Student: The target is a GLPGLI family protein from Bacteroidota: MIKKLITTTFLAFAAVLDVSAQARFFSTIRVEFEKTTSIRQLMKDLQENNSWYEQNKDRYPVSTVDQYIFIGDSTKSLFQPGKETPLDPRAWYRPVGDKNIVYTDYQRGVSISQKPVFEETFLVEDSLQKIKWKITADVRTIAGFDCRKAIGILNDSIAIFAFYTDELMVNGGPEGINGLPGMILGVGIPRLHATWFATKVEVFDVNMNKVKPATKGKKVTRTTLMKTLEAVSREWGSYGSKLLINFVI

The starting minibinder is: RRRRRLSDIVRDFSEFLRRFTGSDYRSFFSGDDGDDNLAIFIYAIFQFANENGLSFSTLKALFRALKSLRQ

The predicted pose of the binder on its target:
């Protein structure tokens, strides 16, 4: 009797563990992301001596927060604006590059991004962003998932860090950032003073019907978009290209 | 076709810049050629262009007009 009870309890306990393991292997997810941009750090970094910044810092919010939705599986994903965040009444401008719609086809290795840039809308079709990742020993829990930190270089010049979890069988992240062995639940780009962190992950009843590319805009490659923006900003020196990076990620 | 003169756009941007920075745009160009304020000025142009849906040609004309006023 005691051996049968122990065996029955072990099998029931193993069945519970199996259900928990199945949750880790769910292949279709919906993730809510918050993008936080430090306006204070951005304004501070735009000046060498900070005297104007120190006199004017109270005119700006400390940071802005934008909401995004990621929906995807192992084959494809869509990353798009979520619920609109009301503007701070004292911050009467919008962050640039906040309305991107990024579709990724991981099987074909293709990204299709709708990017509003001033008067123009571009439909950027190109290969996946190539990021040279170095996985580190650093760990963090994000949205209830154990994540490992990786450090990378985007577009051969832009430092980026990410946090990914192998508990989710999806290989994507914010803004089409990819290339780690698991779901990316955190991204930081220090040069932009911006981070994207997952606040909620849903793995049940995820609707993949909306995972399709946006169709609006002038069709370009990433290189053609960069050349177009550089031509517009040629007379602005290094500051022009520095500030346009928000449109090309 | 042209709905606004460049002078009107420059005036509107000058008002935008004052609200955005608390300063007249001319103060960003007082000093030597290594003006640290240029980056904030360009950022303000980007914000103005984004919010008003300016064409690339209008954006370039605006920058050139403001740059010439610096001198």
């Amino acid at each position: 009797m005691i051996k049968k009870l122990i065996t029955t309890t072990f099998l029931a306990f193993a069945a519970v563990l199996d259900v928990s393991a199945q949750a880790r292997f769910f292949s279709t997810i919906r993730v809510e992301f918050e993008k936080t941009t430090s306006i204070r750090q951005l304004m501070k970094d735009l000046q060498e001596n900070n005297s104007w910044y120190e006199q004017n810092k109270d005119r700006y919010p400390v940071s802005t927060v934008d909401q995004y939705i990621f929906i995807g599986d192992s084959t494809k994903s869509l990353f798009q604006p979520g619920k609109e965040t009301p503007l701070d009444p004292r911050a009467w401008y919008r962050p640039v590059g906040d309305k991107n719609i990024v579709y990724t086809d991981y099987q074909r290795g293709v990204s299709i991004s709708q990017k509003p840039v001033f008067e123009e809308t571009f439909l950027v079709e190109d290969s996946l962003q190539k990021i040279k990742w170095k996985i580190t020993a650093d760990v963090r829990t994000i949205a209830g998932f154990d994540c490992r930190k990786a450090i990378g270089i985007l577009n051969d010049s832009i430092a980026i860090f990410a946090f990914y979890t192998d508990e989710l069988m999806v290989n994507g992240g914010p803004e089409g950032i990819n290339g780690l062995p698991g779901m990316i639940l955190g991204v930081g780009i220090p040069r932009l003073h911006a981070t994207w962190f997952a606040t909620k992950v849903e793995v049940f009843d995820v609707n993949m019907n909306k995972v399709k590319p946006a169709t609006k805009g002038k069709k370009v490659t990433r290189t053609t978009l960069m050349k177009t923006l550089e031509a517009v900003s040629r007379e602005w020196g290094s500051y022009g290209s520095k500030l346009l990076i928000n449109f090309v990620i | 076709r042209r709905r606004r003169r460049l002078s009107d756009i420059v005036r509107d941007f000058s008002e935008f810049l004052r609200r955005f920075t608390g300063s007249d745009y001319r103060s960003f160009f007082s000093g030597d050629d290594g003006d640290d304020n240029l980056a904030i000025f360009i950022y303000a142009i980007f914000q103005f262009a984004n919010e008003n849906g300016l064409s690339f040609s209008t954006l370039k004309a605006l920058f050139r007009a403001l740059k010439s006023l610096r001198q």

Tutor: All structures and binding effects here are inferred by computation rather than observed.

Student: True or false: G53R is predicted to cost the binder some of its binding.

Tutor: False; it gains predicted binding. The loop glycine only grazes target F118 and E119. Arginine rests against both and hydrogen-bonds to their backbones and to target T121, which probably anchors the loop. This becomes the reference, the best design so far, on which we build.

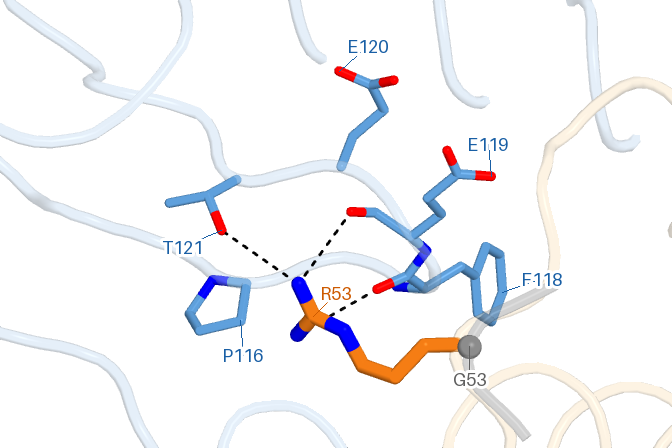
G53R near target F118, E119 and T121, with the old side chain gray, the new one orange and target residues blue. Only one of the repeated predictions is pictured each time, with dashes for its possible hydrogen bonds; the discussion ignores those that don't recur across predictions.

Student: If we swap in A49K, R53Y and F63L, does the modelled hold on the target change?

Tutor: Yes, it is far weaker, and we keep the reference. No reliable pose emerges. Previously, binder A49 sat against target F118, R53 supplied the loop's hydrogen bonds, and F63 lay on target E235 and W236. Disturbing any of these could matter.

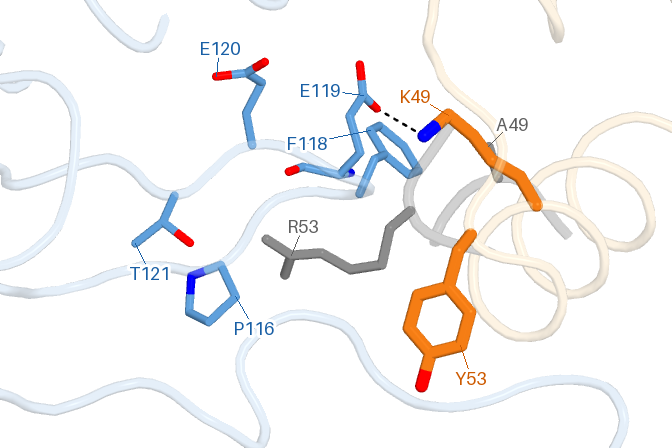
R53Y and A49K near target F118, E119 and T121.

Student: Say whether E51L, L54M and F56Q raise predicted binding.

Tutor: They lower it, leaving the pose uncertain. Binder E51 made little contact, and L54 bonded to target E119 through its backbone. F56 covered a largely greasy patch including target V117, F118, F122 and V232, so polar glutamine is a plausible but unproven culprit.

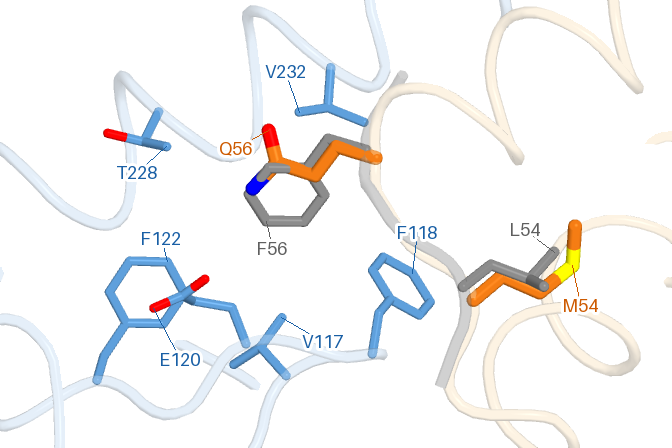
F56Q and L54M near target V117, F118, F122 and V232.

Student: Is G22H with A39M and A49R a predicted gain in affinity?

Tutor: No, a large loss, without a dependable pose. Binder G22 only skimmed target R59, but A39 nestled against target L46 and Y239, and A49 against target F118. Long replacements for those alanines may not fit.

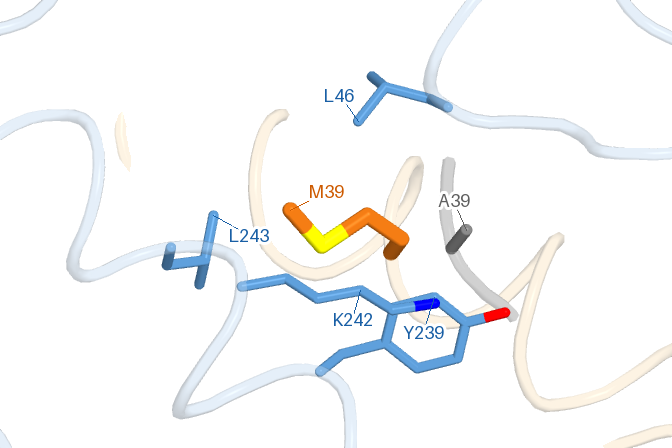
A39M near target L46, Y239 and L243.

Student: True or false: G22R, Y43F and K60V together should cost binding.

Tutor: False; predicted binding is retained, and the reference stays. In helix 3, binder F43 keeps most of tyrosine's contacts and adds target W92 and Y93. However, R22 brings like charge near target R59, and V60 has less contact with target V232. These effects may cancel or simply be small.

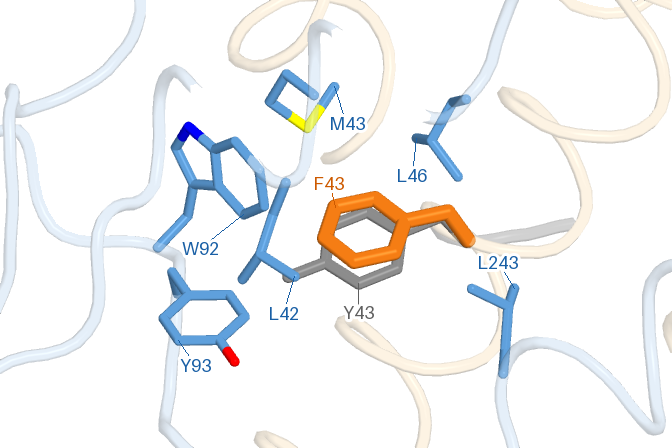
Y43F among target M43, L46, W92, Y93 and L243.

Student: With D36A and Y43A, does the modelled binder hold on any differently?

Tutor: Yes, it holds better, making this the reference. Both edits are in helix 3. Binder A36 removes a negative charge near target E48 and touches target Q47. A43 keeps target L46 but gives up L42, M43 and L243. Relief of repulsion or crowding could explain the gain.

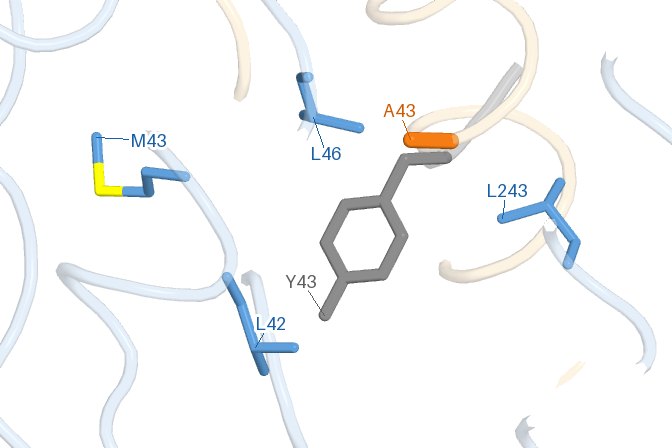
Y43A near target L42, M43, L46 and L243.

Student: Say whether F20L raises predicted binding.

Tutor: It lowers it. In helix 1, phenylalanine met target W52, W92 and Y93; of these, leucine keeps only W92. Binder F16 and R19 also lose W92. Despite new contacts elsewhere, this helix seems to sit less well here, so F20 stays.

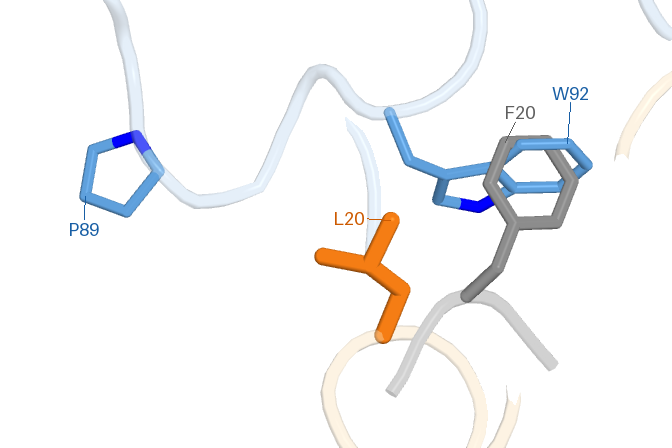
F20L near target P89 and W92, with the old binder laid onto the new pose.

Student: Is the combination of A39G, F46V and N50Q expected to gain affinity?

Tutor: Yes, predicted affinity improves, and all three enter the reference. Along helix 3, G39 eases off target Y239, while V46 keeps target F118 and W236 and adds L244. Q50 takes over target V96 and F247 from the old phenylalanine and hydrogen-bonds to the backbone of target P116 and F118. Shrinking one residue may make room for another, though no edit is isolated.

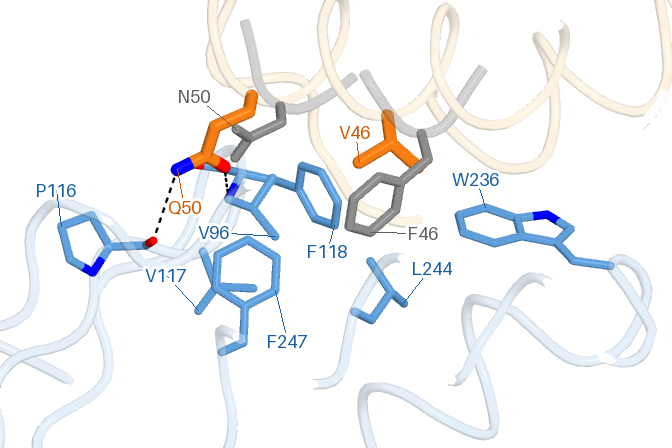
F46V and N50Q near target V96, P116, F118, W236 and F247.

Student: True or false: F20Y, A36S and A49Q would cost predicted binding.

Tutor: True, a great deal. Binder Y20 loses target Y93 and a backbone bond to target Y60, while S36 changes little. Q49 still meets target F118, but neighbouring Q50 loses its bond to target P116. Each larger, polar replacement for A49 has accompanied a steep drop, suggesting tight space, although other edits always came along.

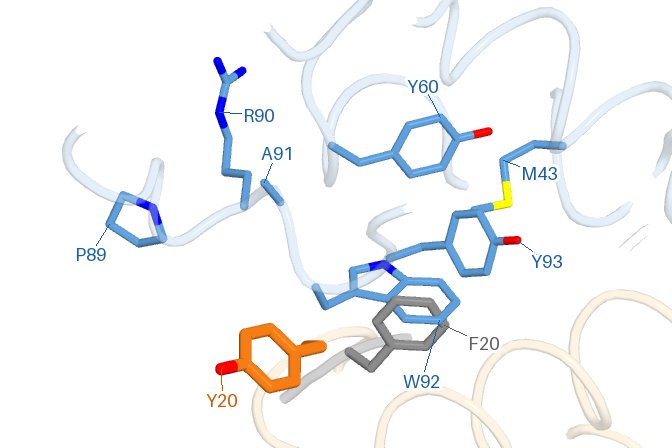
F20Y near target Y60, W92 and Y93.

Student: If we swap in T21L, does the modelled hold change?

Tutor: Not really. This helix 1 leucine keeps threonine's contact with target W52 and backbone bond to target R59, and adds target W92. Binder R19 loses its own bond to that arginine, perhaps offsetting this. We keep the reference.

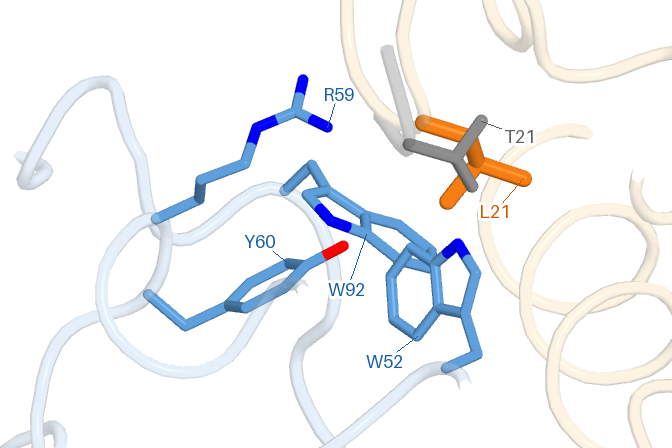
T21L near target W52, R59 and W92.

Student: Say whether T21W, R53W and L59M raise predicted binding.

Tutor: They don't; it is flat. Binder W21 trades target W52 and R59 for W92, and M59 keeps target F118 and W236 but loses V232. W53 leans on target F118. The arginine it replaces makes only glancing contact in this reference, which may be why it is dispensable here.

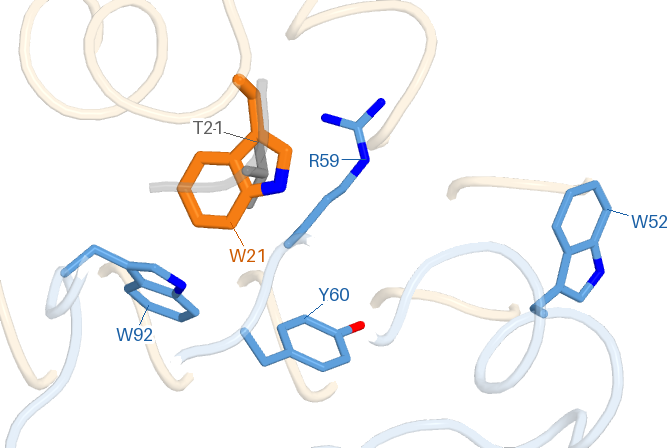
T21W near target W52, R59 and W92.

Student: Do L38A, A43I and S55I bring a predicted affinity gain?

Tutor: No, a large reduction. Binder A38 still meets target Y239, I43 adds target L42 and L46, and I55 settles against target E119, while Q50 loses its bond to target P116. The contacts don't readily explain so large a drop. Branched isoleucine may fit awkwardly at 43, but that is conjecture.

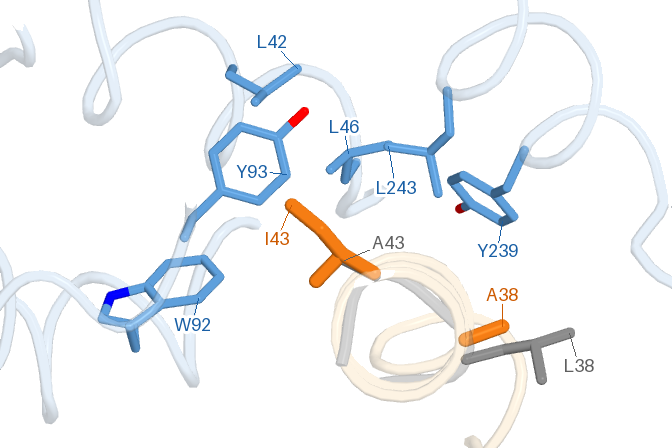
A43I and L38A near target L42, L46, Y93, Y239 and L243.

Student: True or false: T21L, L59I and F63Y together should cost binding.

Tutor: False; predicted binding rises, giving a new reference. Binder L21 again adds target W92. In helix 4, I59 keeps target F118 and W236, while Y63 preserves the ring's contacts and gains a hydrogen bond to target E235's backbone. Binder R53 also bonds to target E120's backbone. Since T21L alone was neutral, the helix 4 edits probably contribute, separately or in combination.

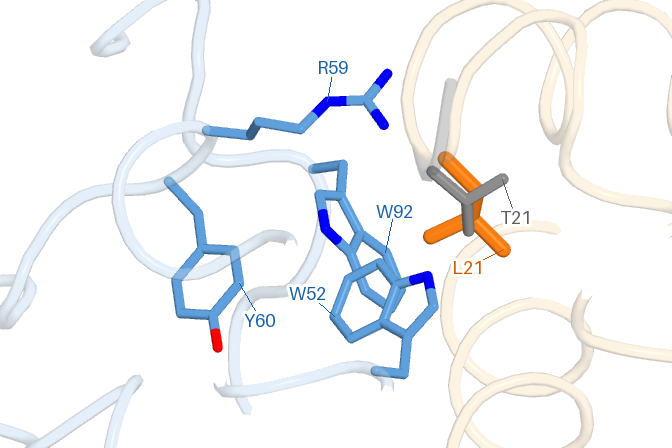
T21L near target W52, R59 and W92.

Student: With F20G and F56L, is the modelled hold any different?

Tutor: Not really, so the reference stands. Binder G20 nearly lets go of target W92, while F28 picks up target N56 and R59. L56 retains target F118 and V232 but loses E120, F122 and T228. Given the earlier loss with F20L, the contacts leave this tolerance unexplained, though the surrounding binder has changed.

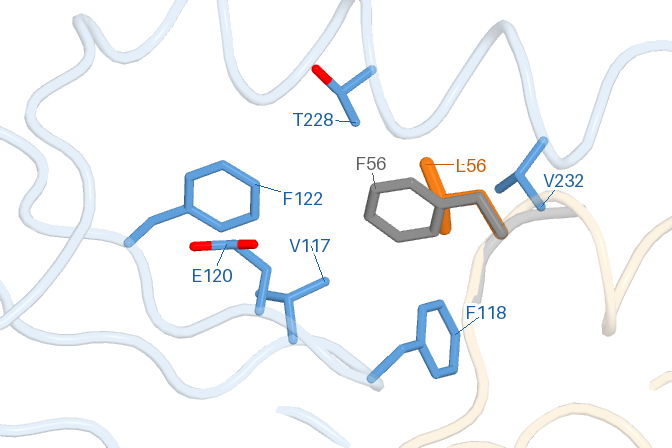
F56L near target F118, F122, T228 and V232.

Student: Say whether Q47K in the binder raises predicted binding.

Tutor: It doesn't; binding is flat. This helix 3 glutamine touched target Y93 and R94 and bonded to the latter's backbone. Lysine keeps only Y93, while binder N37 regains a bond to target Q47. The lost bond appears nonessential, but the edit isn't kept.

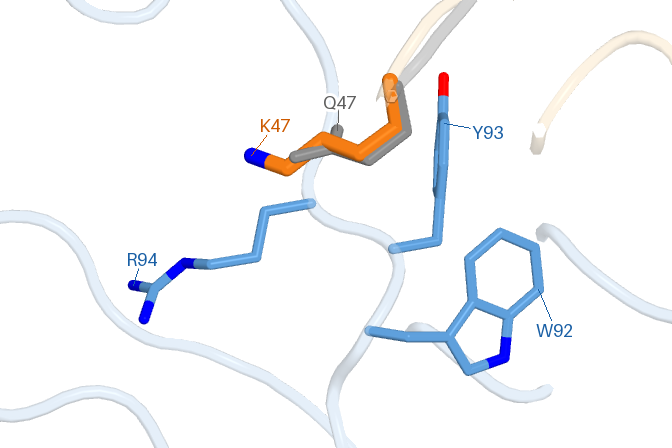
Q47K near target W92, Y93 and R94.

Student: Is F41A with E51R and A65V a predicted gain in affinity?

Tutor: No, it is about unchanged. Binder positions 41 and 65 have no steady target contact before or after. R51, in helix 3, lies against target W92 and bonds to its backbone, where glutamate hardly reached. Perhaps an exposed bond gains little over bonding to water.

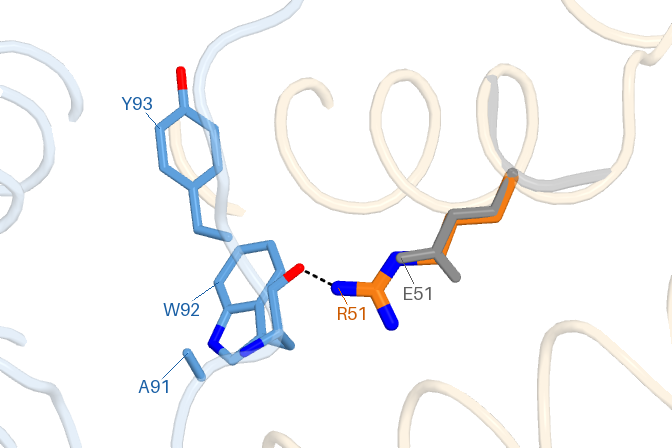
E51R near target A91, W92 and Y93.

Student: Which design comes out best?

Tutor: The current reference, carrying T21L, D36A, A39G, Y43A, F46V, N50Q, G53R, L59I and F63Y. Its modelled interface is confident, and it is predicted to bind far better than the start: RRRRRLSDIVRDFSEFLRRFLGSDYRSFFSGDDGDANLGIFIAAIVQFAQENRLSFSTIKALYRALKSLRQ

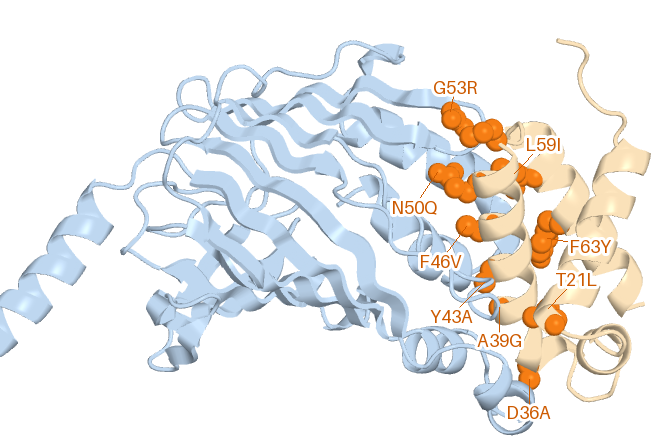
The final complex, with the target pale blue, the binder pale orange and side chains that differ from the start as orange spheres.

Student: What does this target want from a binder?

Tutor: The predictions favor a hydrophobic core around target F118, W236 and L243, supplied by binder I42, V46, F56 and I59, with leucine tolerated at 56. They favor small residues at binder 36, 39, 43 and 49. Binder F16, F20, L21 and F28 cover target W52 and W92, although the need for F20 depends on context.

Around that core, they favor side chains that bond to the target's backbone: binder Q50 and R53 along target P116 to E120, and Y63 at target E235, where R64 adds a salt bridge. They disfavor long polar residues at binder 49 and, more tentatively, glutamine at 56, methionine at 39, isoleucine at 43 and an acid beside target E48. Most of these preferences come from grouped edits, so individual credit remains uncertain.